User: How does a small helical binder grip a site where exposed phenylalanines and aliphatic side chains lie among arginines and lysines? The target is a DUF3833 domain-containing protein from Alphaproteobacteria.

Target sequence: MKVERYKKNKPHLDLEKFFSGNITAWGLFEDPFGFVRKRFSCIIKGSWDKKFNTLNIKEDFIYDDGIQETRNWKLIKVSDNRYEGLTDNVIGKAIGYTSGNTFNWKYTFELSLFGRKTRVNFDDWMYLQNNEVIINKAIMRKFGIKLGTVILFYKKN

Starting minibinder, 66 residues: MLSPAELARQERKLQRAFRRLREAADPDDPEFRAFGDSIMYDLLDDEVDIAAVTRRLRRFLRERAQ

Folding the sequences together gives this model.
Amino acid sequence: MKVERYKKNKPHLDLEKFFSGNITAWGLFEDPFGFVRKRFSCIIKGSWDKKFNTLNIKEDFIYDDGIQETRNWKLIKVSDNRYEGLTDNVIGKAIGYTSGNTFNWKYTFELSLFGRKTRVNFDDWMYLQNNEVIINKAIMRKFGIKLGTVILFYKKN
Amino acid sequence: MLSPAELARQERKLQRAFRRLREAADPDDPEFRAFGDSIMYDLLDDEVDIAAVTRRLRRFLRERAQ
């Protein structure tokens, strides 16, 4: 599914505008059997470097078992609607596009889940609801098989 | 080594088995949760045998229906 189907949706999503500053997020992972396996919160701090068209995002996760994880993304805005992202666990780079209120990116991610270190593919969608809220849905796949869904709610502070 | 067409066929059978497990699931029954964990462990293996996992799902569902 392409982001262009949402091109008339408002408000218009600029990642650097939304993610500059402080954001709180809450999320969950649902397995393919319908069970919520993980719940988490995340504190997000982002900064936009206009000189290099780079958005730097720090994500501090706290999971429902108390485990904590930090993830750092570097996103380069390569055109008005295209971003390329890097973080430690991404294989290669994440490539994504904005259109209307929507952003979609796809990436291969290395993680530990259910006792296995593994590589999975995420098809990750963000939908701006207003200037302060994003709803995010990502489908996790391995070998093309849907293995779960991540849902996040972002609130700009 | 599976062709793209064979992989797609196996994936469809697996997804049907997932739906059946989801419909039969009892969140208060630890057997369903433990079985689901076991299936996810296998599915996340880089050398997964998708057909074998589907057979495990079907067997579990048959045995629980009796």
């Amino acid at each position: 599914m392409k982001v262009e189907r949402y091109k008339k949706n408002k408000p218009h999503l600029d990642l650097e505008k939304f993610f500059s500053g402080n954001i709180t997020a809450w999320g969950l992972f649902e397995d393919p059997f319908g069970f919520v396996r993980k719940r988490f919160s995340c504190i997000i701090k982002g900064s936009w470097d206009k000189k290099f068209n780079t958005l730097n995002i720090k994500e501090d996760f706290i999971y429902d078992d108390g485990i904590q994880e930090t993830r750092n993304w570097k996103l380069i805005k390569v055109s008005d609607n295209r971003y390329e992202g890097l973080t430690d666990n991404v294989i290669g780079k994440a490539i994504g596009y904005t259109s209307g209120n929507t952003f979609n990116w796809k990436y291969t991610f290395e993680l530990s889940l259910f006792g296995r270190k593994t590589r999975v593919n995420f098809d990750d969608w963000m939908y701006l609801q207003n200037n302060e809220v994003i709803i995010n849905k990502a489908i996790m796949r391995k070998f093309g098989i849907k293995l779960g869904t991540v849902i996040l709610f972002y609130k700009k502070n | 080594m599976l062709s793209p067409a064979e992989l797609a066929r196996q994936e469809r059978k697996l997804q049907r088995a997932f739906r059946r497990l989801r419909e039969a699931a009892d969140p208060d029954d630890p057997e369903f949760r433990a079985f689901g964990d076991s299936i996810m462990y296998d599915l996340l293996d880089d050398e997964v045998d998708i057909a074998a996992v589907t057979r495990r799902l079907r067997r579990f569902l048959r045995e629980r229906a009796q």

Model: It has to cover greasy loops and strands without stranding the nearby charges and backbone groups, which need either water or a polar partner. Every structure and change in binding discussed here is computed, not measured.

User: What happens with Met40Glu + Val48Tyr, in the binder's second helix and the loop after it?

Model: The variant ranks far worse, so the starting sequence remains the working design. Met40 lies against the target's Pro32, Phe33 and Phe114; glutamate gives up that packing and brings a negative charge near the target's Asp31. Tyr48 touches target Phe143, as valine does. The misplaced charge is a plausible cause, but either substitution could contribute.

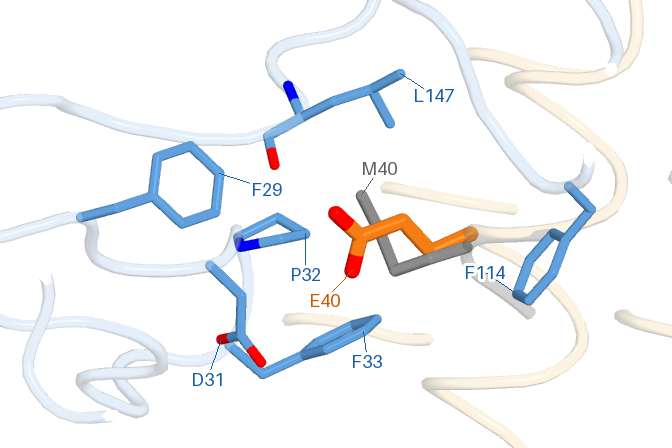
Met40Glu, with the old side chain gray, the new one orange and target residues blue, including Asp31, Pro32, Phe33 and Phe114. Only one of the repeated predictions is pictured each time, with dashes for its possible hydrogen bonds; the text counts only contacts that most of the models share.

User: And Leu21Tyr + Asp37Leu, in the first and second helices?

Model: Predicted affinity decreases, and the pair is dropped. Tyr21 keeps leucine's contact with target Phe33 and adds Phe35. However, the binder's Asp37 forms a salt bridge with the target's Arg37, which leucine only grazes. Losing that charge pair may outweigh the added aromatic contact.

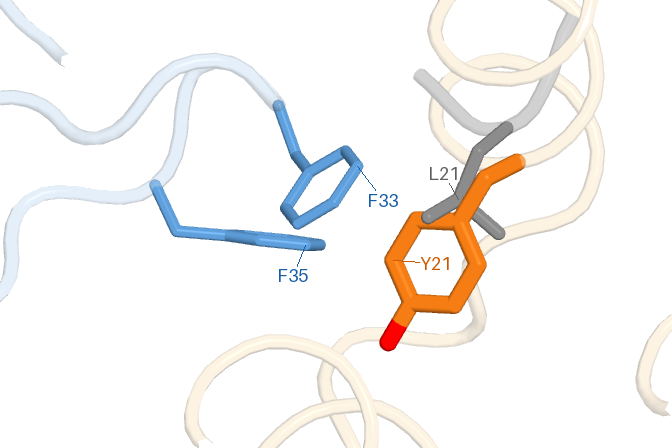
Leu21Tyr beside the target's Phe33 and Phe35.

User: How does Leu43Gln + Val48Ile fare?

Model: It is predicted to be severely damaging and is set aside. Leu43, late in the second helix, rests on target Leu147. Glutamine keeps that contact and reaches target Ile145, hydrogen bonding to its backbone, while Ile48 stays on Phe143. Burying a polar amide or enlarging residue 48 may cost more than the new bond returns.

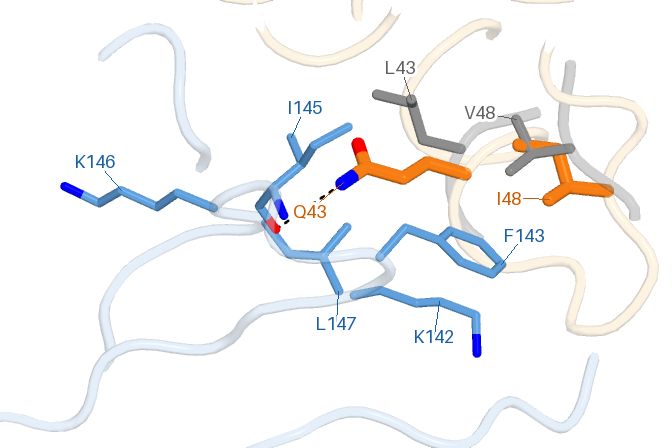
Leu43Gln + Val48Ile near the target's Phe143, Ile145 and Leu147.

User: What about Ala25Arg, in the loop after the first helix?

Model: It ranks about the same, so alanine stays. Alanine touches target Phe35, whereas arginine finds no lasting partner. Nearby, binder Arg22 gains a salt bridge to target Glu30, so the lost contact may be either minor or offset.

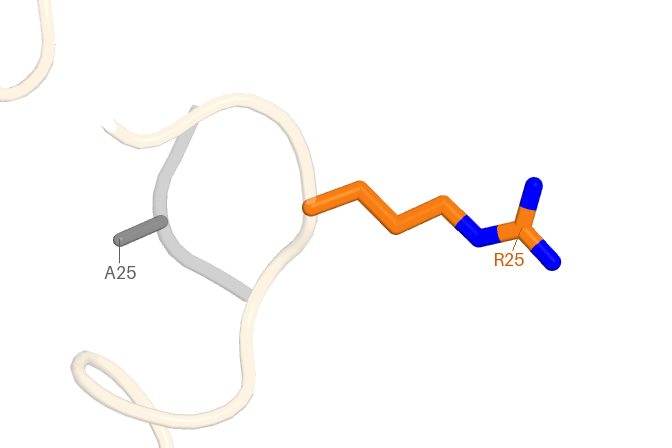
Ala25Arg, with the old binder laid onto the new pose and no target residue close enough to draw.

User: What does Leu43Val do?

Model: Predicted affinity increases, and this variant becomes the working design. Valine still meets target Leu147. In the binder's first helix, Glu11 gains packing and a hydrogen bond at the backbone of target Gly144, and Gln15 reaches target Lys146. A shorter side chain that stays nonpolar may let that helix settle closer.

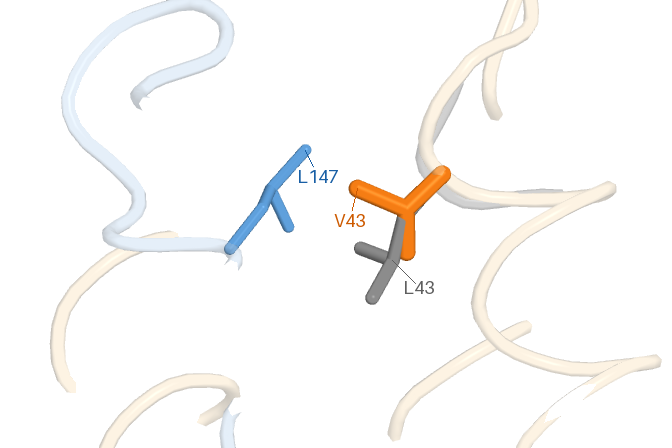
Leu43Val against the target's Leu147.

User: And Tyr41Leu, in the second helix?

Model: This ranks worse than the working design and is not kept. Tyrosine lies against target Phe114, and its backbone hydrogen bonds to target Arg116. Leucine touches Leu113 and Phe114 there but lacks the bond. Perhaps a ring holds this stretch of backbone in a more suitable position.

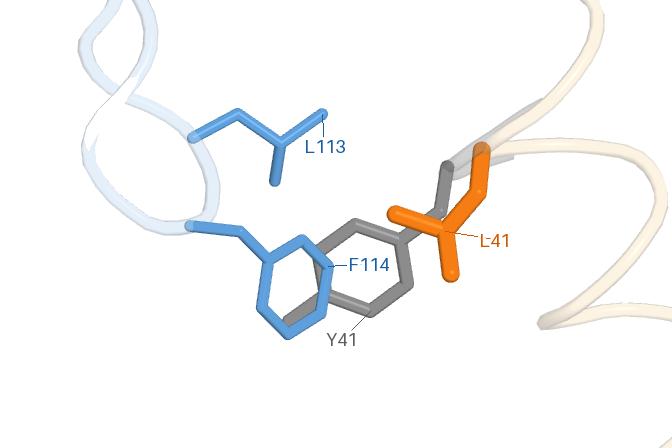
Tyr41Leu with the target's Leu113 and Phe114.

User: What comes of Ile50Leu, in the third helix?

Model: It is predicted to be tolerated, with no clear gain, so isoleucine remains. Both isomers contact target Ile145, suggesting that this spot accepts either branching pattern.

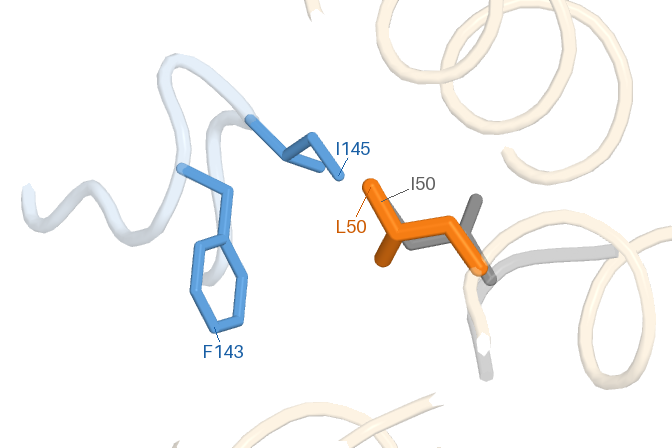
Ile50Leu near the target's Phe143 and Ile145.

User: How about Tyr41Phe + Leu57Ile?

Model: The pair is expected to enhance affinity, and both join the working design. Phe41 keeps a ring on target Phe114, although the backbone bond to Arg116 is absent from this model. In the third helix, Leu57 only brushes target Phe33, and isoleucine has no stable target contact. Meanwhile, binder Glu11, Leu14 and Gln15 gain contacts with target Phe143, as Glu11 leaves Gly144 and Ile145. Neither substitution can be credited alone.

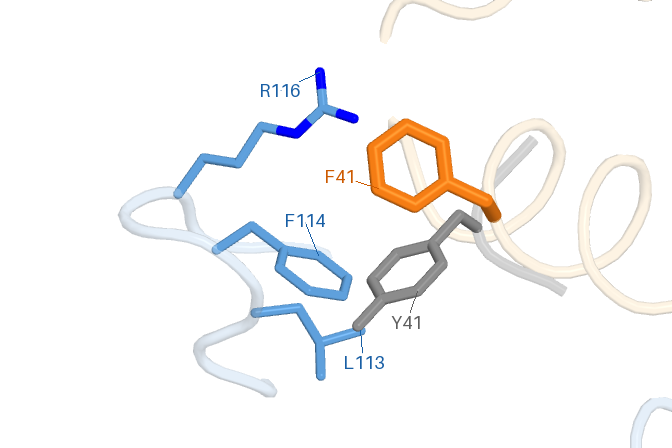
Tyr41Phe with the target's Leu113, Phe114 and Arg116.

User: What is the effect of Val48Ala?

Model: It ranks better and is carried forward. Alanine still reaches target Phe143, despite its size. Binder Phe18 gains contact with target Leu147, and the backbone hydrogen bond to target Thr118 passes from binder Leu44 to Asp45. Less bulk may allow the loop to sit more comfortably along the target's strand.

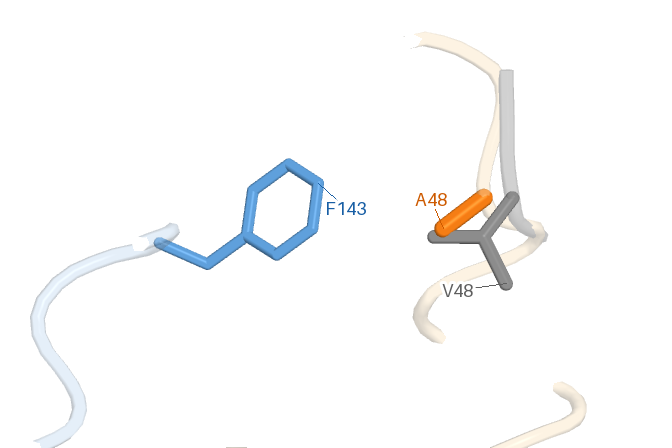
Val48Ala beside the target's Phe143.

User: And Arg22Lys, in the first helix?

Model: Predicted affinity is essentially unchanged, so arginine is retained. Both residues lean on the target's Pro32 and Phe33, probably through the hydrocarbon stem that they share.

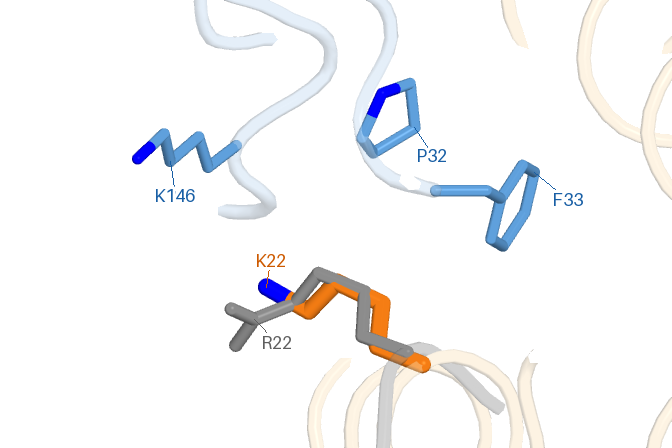
Arg22Lys with the target's Pro32, Phe33 and Lys146.

User: What happens with Phe18Val, one turn earlier?

Model: Predicted affinity decreases sharply, and phenylalanine stays. Its ring spans two parts of the target, Pro32 and Phe33 on one side and Ile145 and Leu147 on the other. Valine scarcely reaches Ile145, and likely leaves a hollow in the middle of the interface.

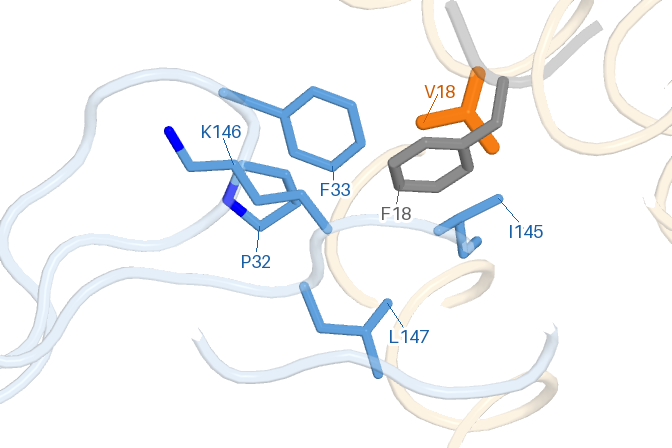
Phe18Val among the target's Pro32, Phe33, Ile145 and Leu147.

User: How does Arg22Glu compare with the working design?

Model: The two rank about level, and the substitution is not adopted. Arginine's packing on target Pro32 and Phe33 gives way to glancing contacts with those residues and Lys146. Since lysine and glutamate are both tolerated, neither the charge nor that packing appears decisive.

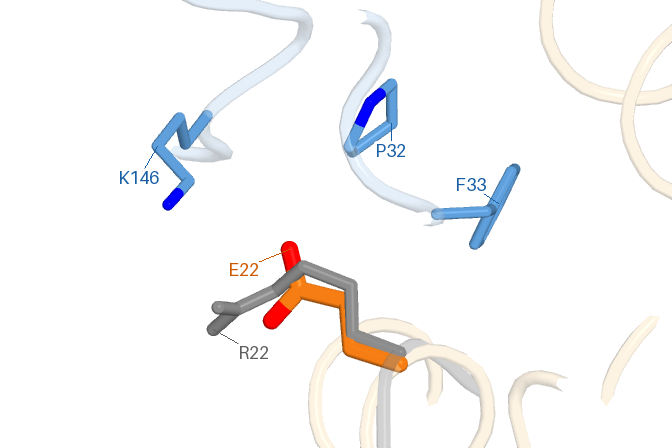
Arg22Glu near the target's Pro32, Phe33 and Lys146.

User: What about Gly36Met + Ile50Met, in the second and third helices?

Model: Together they are expected to reduce affinity, so neither is kept. Met36 presses on target Phe33, which glycine hardly contacts, but binder Phe18 and Leu21 lose their hold on that ring. Met50 touches target Phe143, as Ile50 now does. Met36 may displace more useful partners, though its effect is not isolated.

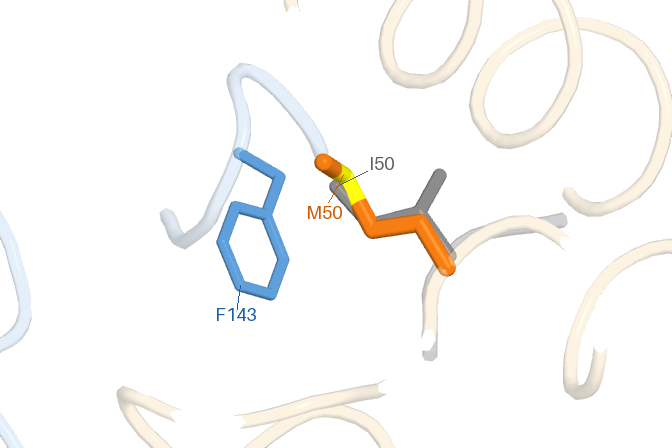
Ile50Met beside the target's Phe143.

User: And Ala48Leu?

Model: That variant ranks far worse, leaving alanine in place. Leucine also contacts target Phe143, but binder Glu11 and Leu14 come off that ring, and Gln15 moves its hydrogen bond from the backbone of Phe143 to that of target Lys146. The larger side chain seems to crowd the first helix away from Phe143. This fits the gain from alanine, and the poor results of the pairs containing Tyr48 or Ile48.

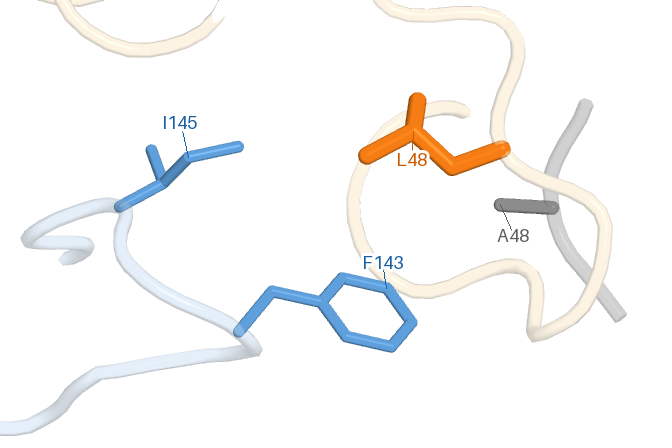
Ala48Leu with the target's Phe143 and Ile145.

User: What does Ala25Phe do?

Model: It is predicted to be tolerated without benefit, and the working design is unchanged. Alanine now touches target Phe33; phenylalanine touches Phe35 too, while binder Phe32 loses contact with Phe33. With arginine also neutral, this position appears permissive.

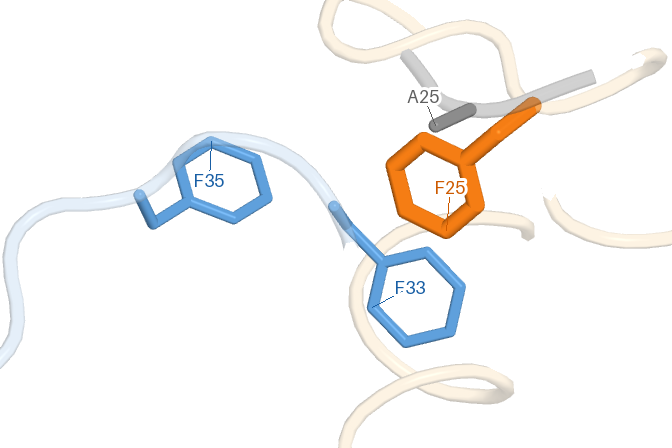
Ala25Phe near the target's Phe33 and Phe35.

User: And Asp45Leu, in the loop after the second helix?

Model: It is predicted to be damaging, so aspartate stays. Asp45 forms a salt bridge with target Arg116, and its backbone bonds to target Thr118. Leucine lies against the target's Leu113 and Arg116 but makes neither polar interaction. Binder Glu47 picks up a salt bridge to Arg116, and Leu44 a backbone bond to Thr118, apparently without making up the loss.

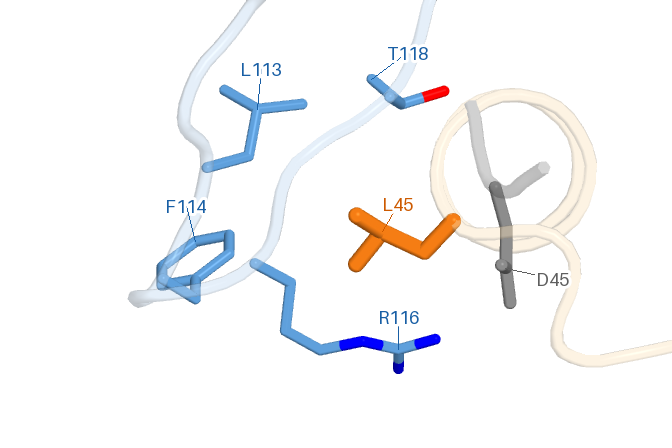
Asp45Leu with the target's Leu113, Phe114, Arg116 and Thr118.

User: Which design comes out best overall?

Model: The one carrying Tyr41Phe + Leu43Val + Val48Ala + Leu57Ile, which ranks far better than the start and has a confidently predicted interface.

Its sequence is: MLSPAELARQERKLQRAFRRLREAADPDDPEFRAFGDSIMFDVLDDEADIAAVTRRIRRFLRERAQ

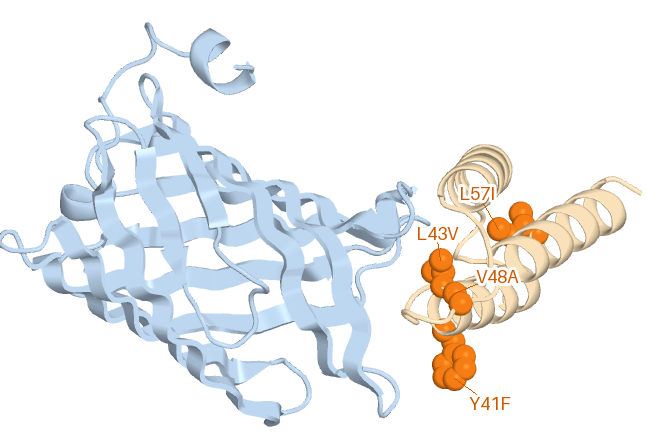
The whole final complex, with the target pale blue, the binder pale orange and the side chains that differ from the start as orange spheres.

User: So what does this target want from a binder?

Model: The predictions favor a closely fitted nonpolar center with polar partners around it. Binder position 18 calls for a large side chain such as phenylalanine, bridging the target's Pro32 and Phe33 to Ile145 and Leu147. Binder Leu14, Leu21, Met40 and Leu44 extend that surface, and an aromatic ring at 41 appears to suit target Phe114.

Smaller nonpolar residues are favored at two binder positions: valine at 43, against target Leu147, and alanine at 48, which seems to leave room for the first helix around target Phe143.

At the edges, the models favor keeping binder Asp45 opposite target Arg116 and, less certainly, binder Asp37 opposite target Arg37. Binder Asp46 also pairs with target Lys142 and hydrogen bonds to Thr118, though no variant tests it. Binder positions 22 and 25 accept varied side chains, and 50 takes isoleucine or leucine.

The things to avoid are shrinking residue 18, enlarging 48, and placing leucine at 41 or 45. Paired substitutions also caution against an acid at 40, an amide at 43 and bulk at 36. An added contact does not by itself raise predicted affinity, so each substitution is best judged by what its neighbors gain or lose as well.